Target, a two-component system response regulator receiver domain from Zobellia: MINTIVLVDDNNATNFIHETYLRRVNCAENILAFTMGQKAIDYLSNAEAFPELIFIDINMPTMDAWEFMDLYSELDPKLKINTRVILLTTSIIPSDADKMTKYREIKDMMYKPLNEEAIRGIMHEHFNLSF

Starting nanobody binder, numbered sequentially along the chain: QVQLVETGGGLVQPGGSLRLSCTASGFTVNDYVMNWVRQAPGKGLEWLSGIFPNIDTAYYADSVKGRFTISRDNAKNTLYLQMNSLQPDDTAVYFCAKGRGYTLRPGTINTLDIWGQGTQVTVSS

Predicted starting complex, target first:
């Protein structure tokens, strides 16, 4: 079980569904959901410990994932050392595929909504945990 | 029945070229990240290349970048690997593999759920 997962998606229903699946898998103690990228950045900027996993929707209206990653990249690297960022999208386009490679903090991109199979796969691949 | 079948392996001299094919049945190759992986004698699996679903963007391991090209033909439901400038250390069994439906990132062997049986490529003088 990891400690904290952060969800960043402007759609409350999506955050609710993802939190529901994460809790069914029982893979994390804390799940924090944000509907605005800037509020997630503000939270991280003041956090004493970073989440182990951040899910970010690519297409958010006020701050897209790339603007989020620019701000995130400026945060203290010592605090980010154990954090994995995964992008979520409903469809893939070439510009997003190209941009994903520019940020080493981005570990994966996935179709949303995530299901339990995807969550178990992430836990196995990135954390060597089986559920 | 879900299946991947690789063809096109064989013996080639150093500096030569070879094109591998991988025909899928039971699923549509364009819906998944499709990958090429190889295993040299006595070595572990090495991911080589992957292609995104629905777009032509592809990624390559540094060991093959510039020499190998992944592509697909959706009408034939077939994945290809064009290999140029082959060297003896490219000798391996080459596999095509389907990514699990949840990941869009090439380069992660742990997310590959359906594998072909492999095709032997031997590069020697």
């Amino acid at each position: 079980m990891i400690n904290t997962i952060v969800l960043v998606d402007d759609n409350n229903a999506t955050n609710f569904i993802h939190e529901t699946y994460l809790r069914r898998v029982n893979c994390a103690e804390n799940i924090l959901a944000f509907t605005m990228g800037q509020k997630a950045i503000d939270y991280l900027s003041n956090a004493e410990a970073f989440p182990e996993l951040i899910f970010i929707d690519i297409n958010m209206p006020t701050m897209d994932a790339w603007e989020f990653m620019d701000l995130y990249s400026e945060l203290d690297p010592k605090l980010k050392i154990n954090t994995r960022v995964i992008l979520l999208t409903t469809s893939i386009i070439p510009s997003d595929a190209d941009k994903m490679t520019k940020y080493r903090e981005i570990k994966d991109m996935m179709y949303k909504p995530l299901n339990e199979e995807a969550i178990r796969g992430i836990m196995h691949e990135h954390f060597n945990l089986s559920f | 029945q879900v299946q991947l079948v690789e063809t096109g392996g064989g013996l080639v001299q150093p500096g030569g070229s070879l094109r591998l094919s991988c025909t899928a049945s039971g699923f549509t190759v364009n819906d998944y990240v499709m990958n090429w992986v190889r295993q040299a004698p006595g070595k572990g699996l090495e991911w080589l290349s992957g292609i995104f679903p629905n777009i032509d963007t592809a990624y390559y391991a540094d060991s093959v970048k510039g020499r190998f090209t992944i592509s697909r033909d959706n009408a034939k439901n077939t994945l290809y690997l064009q290999m140029n400038s082959l060297q003896p250390d490219d000798t391996a069994v080459y596999f095509c593999a389907k990514g699990r439906g949840y990941t869009l990132r090439p380069g992660t062997i742990n997310t590959l759920d359906i594998w072909g049986q492999g095709t032997q490529v031997t590069v020697s003088s």

All structures and binding effects here are computed predictions that only experiments could confirm.

## Variant 1

Problem: Does binding survive the binder changes p.Tyr59Asn/p.Thr103Ser intact?

Solution: Yes, and it is predicted to improve. In CDR2, Asn59 gives up tyrosine's packing on target Thr101 and its hydrogen bond to the target's Ala97 backbone. In CDR3, Ser103 keeps threonine's hydrogen bond to target Asp108. These contacts do not explain the gain, and neither change can be credited alone. Both enter the parent sequence, the best design so far, on which the next variant is built and judged.

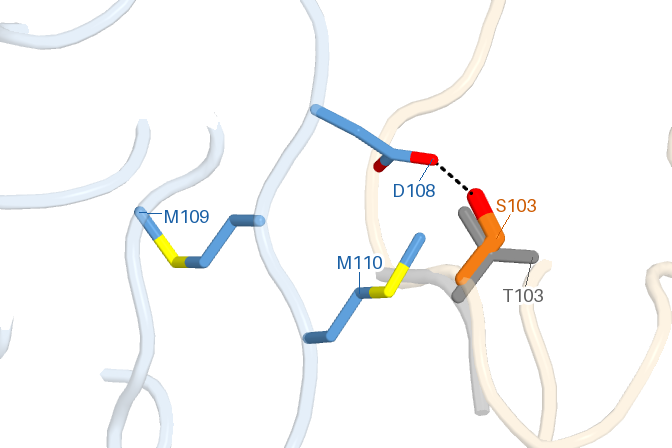
Binder change p.Thr103Ser beside target Asp108, Met109 and Met110, with the old side chain gray, the new one orange and target residues blue. The close-ups each come from a single predicted structure, whose polar contacts are dashed; a bond that most other predictions lack is treated as absent in the text.

## Variant 2

Problem: Characterise the binding outcome of p.Leu104Phe.

Solution: Predicted binding is greatly impaired, so Leu104 stays. This CDR3 leucine packs along the target strand Met109–Tyr111, with a backbone-to-backbone hydrogen bond to Met109. Phenylalanine keeps these contacts and reaches target Ile92, but binder Arg105 loses its contact with target Met100. The bulkier ring may disturb its neighbour's fit.

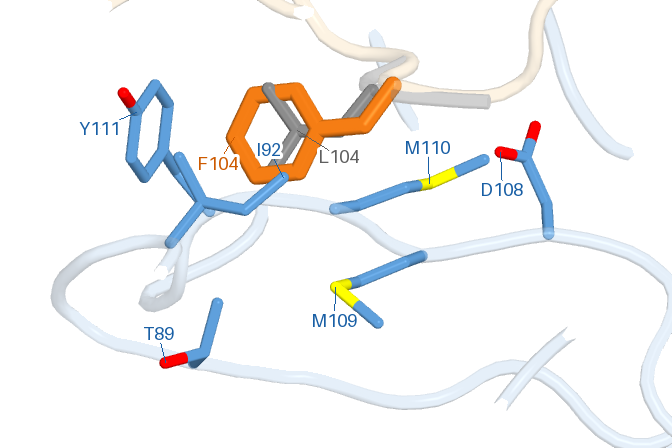
Binder change p.Leu104Phe with target Ile92, Met109, Met110 and Tyr111.

## Variant 3

Problem: Suppose p.Phe52Trp is introduced. What happens to binding?

Solution: Predicted binding increases, and Trp52 joins the parent sequence. Like phenylalanine, this CDR2 tryptophan rests against target Ile92, Ala97 and Met100, but it also reaches Met109. Binder Pro53 and Leu104 gain contact with target Ile92. The larger ring probably fills this hydrophobic patch more completely.

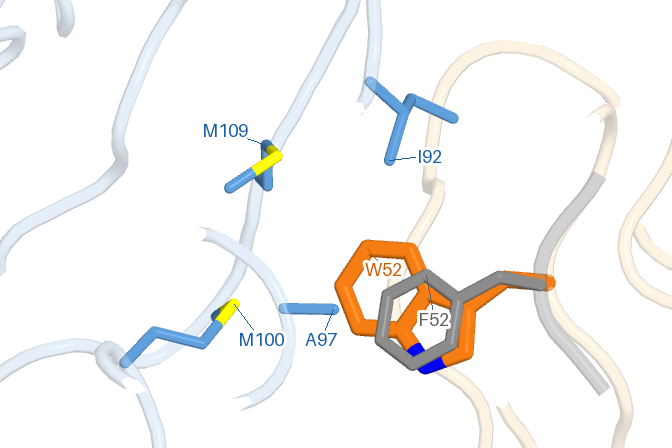
Binder change p.Phe52Trp with target Ile92, Ala97, Met100 and Met109.

## Variant 4

Problem: Does the p.Arg105Asp variant enhance binding to the target?

Solution: No, it sharply reduces predicted binding, so Arg105 stays. This CDR3 arginine lies against target Met100 and Asp108 and hydrogen-bonds to the Ile106 backbone, while its own backbone bonds to Asp108. The aspartate variant cannot be placed reliably. A short acid plausibly lacks the reach and is repelled by target Asp108.

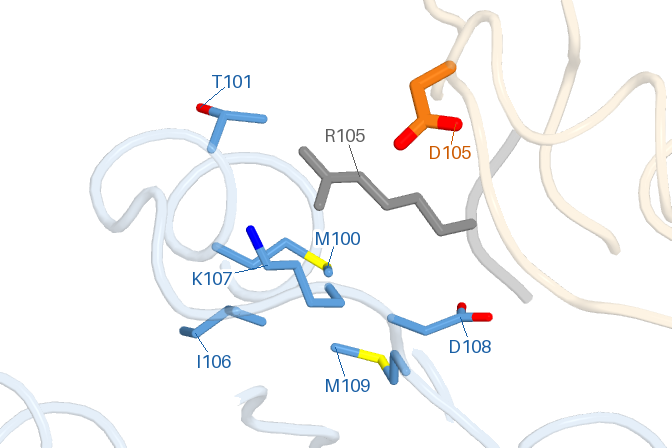
Binder change p.Arg105Asp, overlaid on the parent's pose, with target Met100, Ile106, Lys107 and Asp108.

## Variant 5

Problem: What happens to binding when the binder carries p.Trp52Met/p.Ser103Thr?

Solution: Binding is expected to deteriorate badly, and neither change is kept. Met52 touches target Ile92 and Ala97 but misses Met100 and Met109. Binder Pro53 and Leu104 lose target Ile92, although Arg105 gains target Lys107. Thr103 retains the hydrogen bond to target Asp108. Reduced hydrophobic packing is a plausible cause, but the changes are not separated.

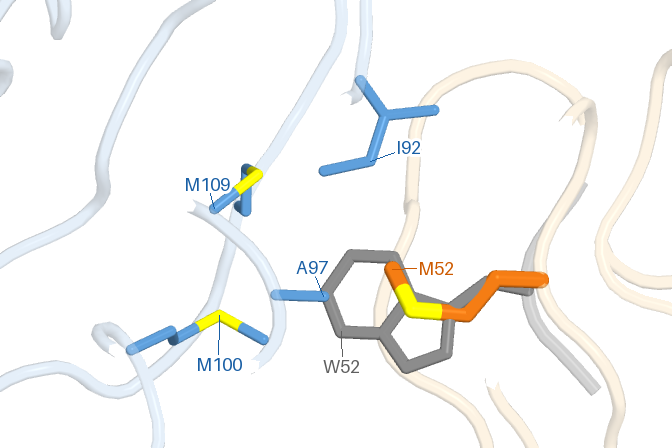
Binder change p.Trp52Met with target Ile92, Ala97, Met100 and Met109.

## Variant 6

Problem: Does binding survive p.Asn54Gly/p.Arg100Pro intact?

Solution: Yes, modelled binding improves, and both changes enter the parent sequence. Gly54 in CDR2 loses asparagine's hydrogen bond to target Tyr111, while CDR3 position 100 has no lasting target contact before or after. Elsewhere, binder Thr111 now meets target Glu125. Glycine and proline may favor suitable loop shapes, though their separate effects are unknown.

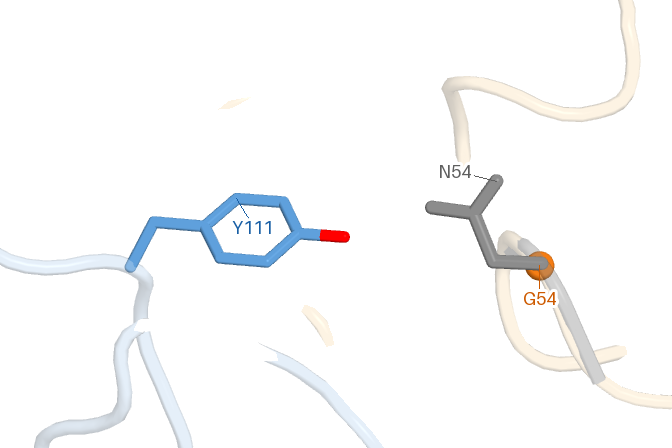
Binder change p.Asn54Gly with target Tyr111.

## Variant 7

Problem: Characterise the binding outcome of p.Val33Thr.

Solution: Improved binding is predicted, and Thr33 is carried forward. This CDR1 change swaps a methyl group for a hydroxyl. Neither residue touches the target consistently, so contacts leave the gain unexplained.

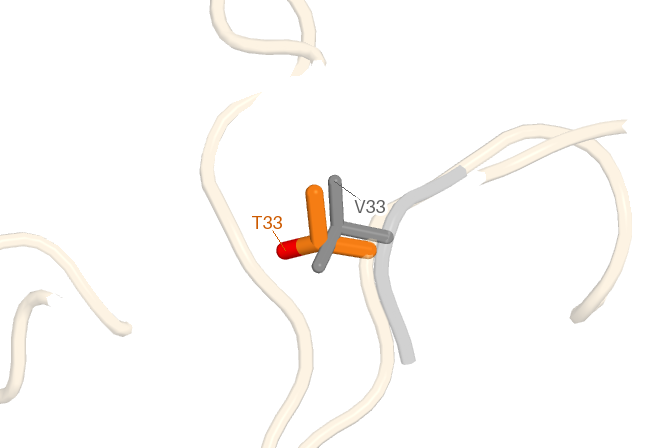
Binder change p.Val33Thr, with no target residue near enough to draw.

## Variant 8

Problem: Suppose p.Leu104Phe/p.Arg105Phe is introduced. What happens to binding?

Solution: Computed binding decreases steeply, and the parent sequence stands. Phe104 adds contacts with target Thr89 and Ser91. Phe105 still lies against target Met100 and Asp108 but loses the hydrogen bonds to Asp108 and the Lys107 backbone. Binder Tyr102 trades target Gly121 and Glu125 for Glu117 and a backbone bond with Tyr111. The two rings may shift CDR3, although p.Leu104Phe was already unfavorable alone.

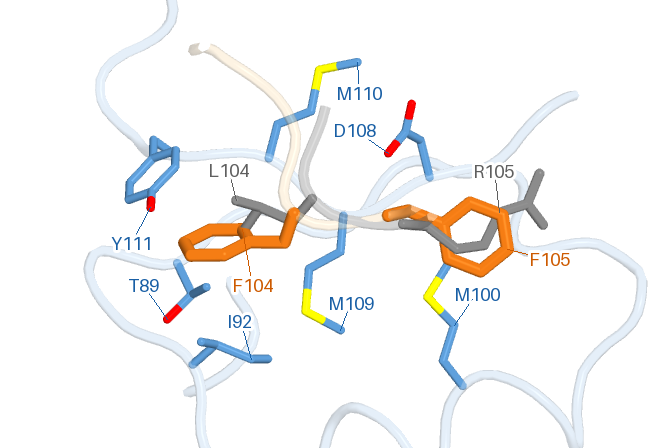
Binder changes p.Leu104Phe/p.Arg105Phe with target Thr89, Ile92, Met100 and Asp108–Tyr111.

## Variant 9

Problem: Does the p.Ser103Gly variant enhance binding to the target?

Solution: No, it greatly reduces predicted binding, so Ser103 stays. Glycine lacks the hydroxyl that can hydrogen-bond to target Asp108, and only grazes target Ile92 and Asp108–Tyr111. Losing that bond, perhaps with added flexibility, probably loosens CDR3.

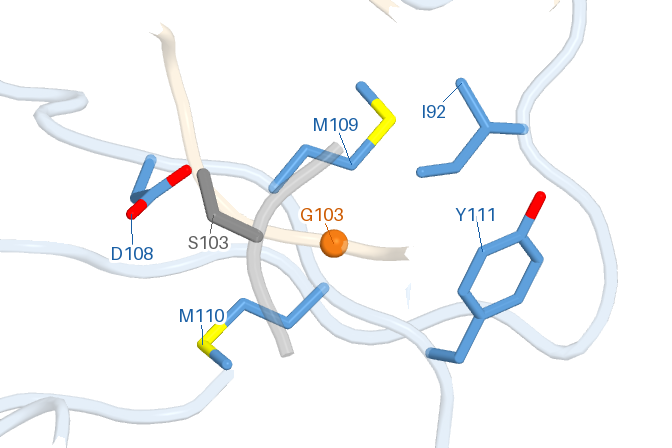
Binder change p.Ser103Gly with target Ile92 and Asp108–Tyr111.

## Variant 10

Problem: What happens to binding when the binder carries p.Trp52Ser/p.Leu104His?

Solution: Binding is expected to deteriorate severely, and both changes are dropped. In the parent sequence, Trp52 and Leu104 cover a hydrophobic surface around target Ile92 and Met109. The variant has no dependable bound arrangement. More polar side chains probably suit this surface poorly, though each one's share is unknown.

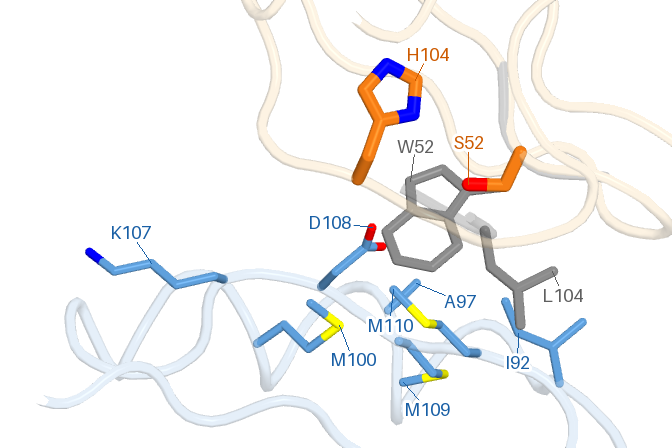
Binder changes p.Trp52Ser/p.Leu104His, overlaid on the parent's pose, with target Ile92, Ala97, Met100, Met109 and Met110.

## Variant 11

Problem: Does binding survive p.Thr108Asp intact?

Solution: No, it is predicted to weaken, so binder Thr108 stays. This CDR3 threonine rests against Glu125 on a target helix. Aspartate keeps the contact but brings two negative charges together, and binder Tyr102 loses its hydrogen bond to that glutamate. Repulsion is the likely cause.

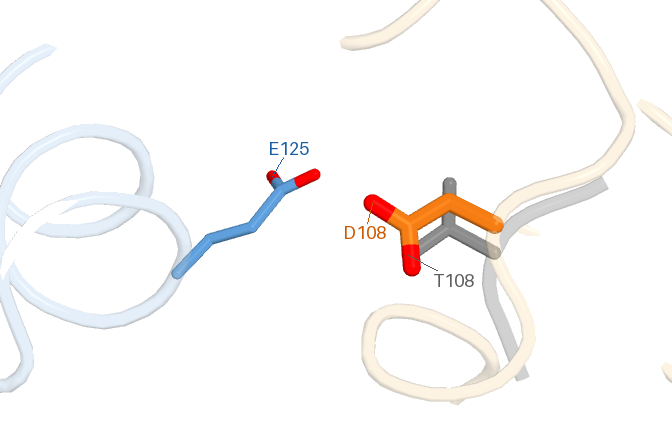
Binder change p.Thr108Asp with target Glu125.

## Variant 12

Problem: Characterise the binding outcome of p.Tyr102His/p.Leu104Gln.

Solution: Modelled binding is greatly impaired, and neither CDR3 change is kept. His102 preserves the hydrogen bonds to target Glu125 and the Gly121 backbone, but exchanges Met110 for Ile122. Gln104 keeps leucine's packing partners, while its backbone bonds to target Asp108 instead of Met109. Binder Ile55 and Thr108 lose target Ile92 and Glu125, respectively. Either change could weaken the hydrophobic fit.

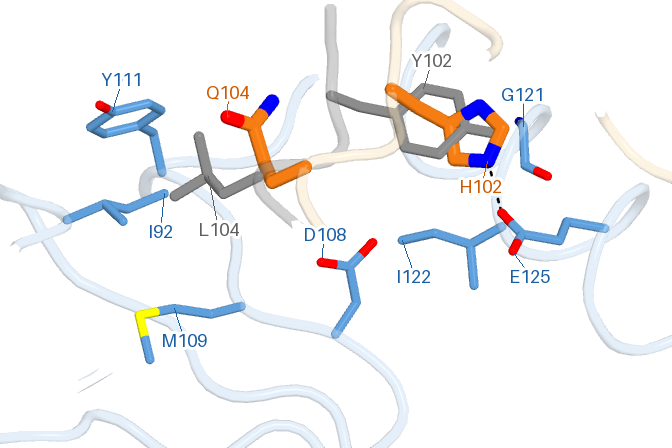
Binder changes p.Tyr102His/p.Leu104Gln with target Asp108, Met109, Gly121, Ile122 and Glu125.

## Variant 13

Problem: Suppose p.Leu104Asp is introduced. What happens to binding?

Solution: Predicted binding decreases drastically, so Leu104 remains. Leucine nestles against target Ile92 and Met109–Tyr111, whereas the aspartate variant's position on the target is uncertain. Burying a charge among these hydrophobic residues, near acidic target Asp108, is probably costly.

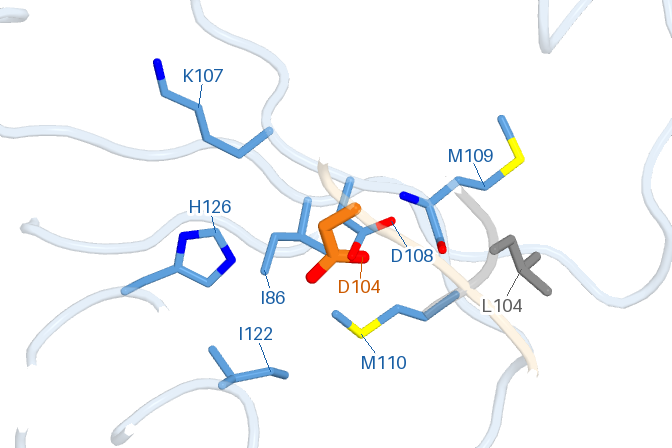
Binder change p.Leu104Asp, overlaid on the parent's pose, with target Asp108, Met109 and Met110.

## Variant 14

Problem: Does the p.Tyr102Glu variant enhance binding to the target?

Solution: No, computed binding is much weaker, so Tyr102 stays. Glutamate still touches target Met110 and Ala118, but loses the Gly121 packing and the hydrogen bonds to Gly121 and Glu125. It probably cannot match tyrosine's reach, and target Glu125 may repel it.

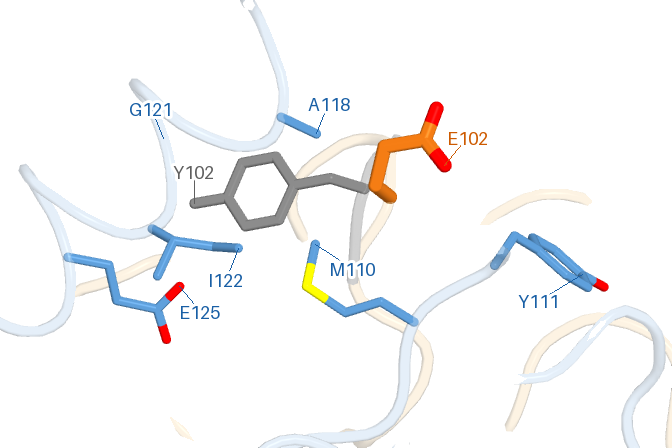
Binder change p.Tyr102Glu with target Met110, Ala118, Gly121 and Glu125.

## Variant 15

Problem: What happens to binding when the binder carries p.Trp52Phe/p.Tyr102Phe?

Solution: Binding is expected to deteriorate sharply, and the parent sequence stands. Phe52 loses target Met109, undoing an earlier favorable change. Phe102 keeps tyrosine's packing but, lacking the hydroxyl, makes no hydrogen bonds to target Gly121 or Glu125. Both losses may matter, though the hydroxyl's contribution is not isolated.

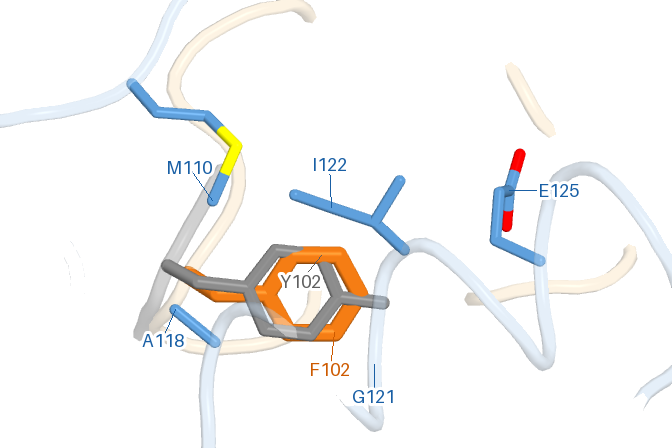
Binder change p.Tyr102Phe with target Met110, Ala118, Gly121 and Glu125.

## What the predictions favor

The best design carries p.Val33Thr/p.Phe52Trp/p.Asn54Gly/p.Tyr59Asn/p.Arg100Pro/p.Thr103Ser. It is predicted to bind far better than the starting nanobody, with a confidently modelled interface.

Its sequence: QVQLVETGGGLVQPGGSLRLSCTASGFTVNDYTMNWVRQAPGKGLEWLSGIWPGIDTANYADSVKGRFTISRDNAKNTLYLQMNSLQPDDTAVYFCAKGPGYSLRPGTINTLDIWGQGTQVTVSS

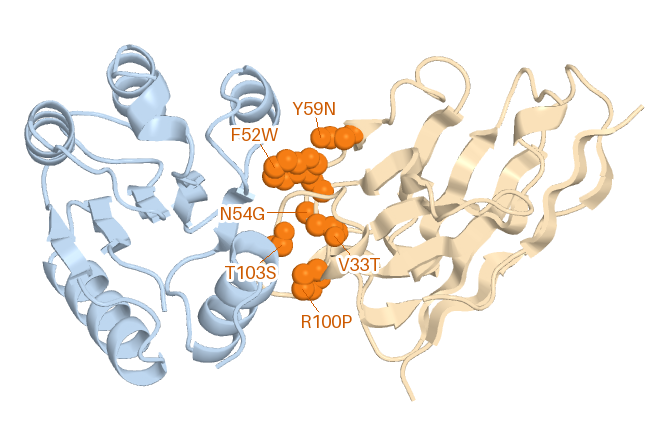
The final complex, with the target pale blue, the binder pale orange and side chains that differ from the start as orange spheres.

In CDR2, the predictions favor a large aromatic at position 52: tryptophan spans target Ile92, Ala97, Met100 and Met109. Binder Ile55 and Thr57 pack alongside, though neither is varied.

In CDR3, they favor Tyr102, which bridges target Met110 and the helix bearing Gly121 and Glu125, and a small hydroxyl side chain at 103 to hydrogen-bond with target Asp108. Position 104 suits a medium aliphatic leucine, its backbone paired with target Met109. Position 105 suits a long, positive arginine beside target Asp108.

The predictions disfavor acids at binder positions 102, 104, 105 and 108, which lie near target Asp108 or Glu125, as well as glycine at 103. Variants with a smaller side chain at 52, or an aromatic or polar one at 104, also fare poorly, even when new contacts appear.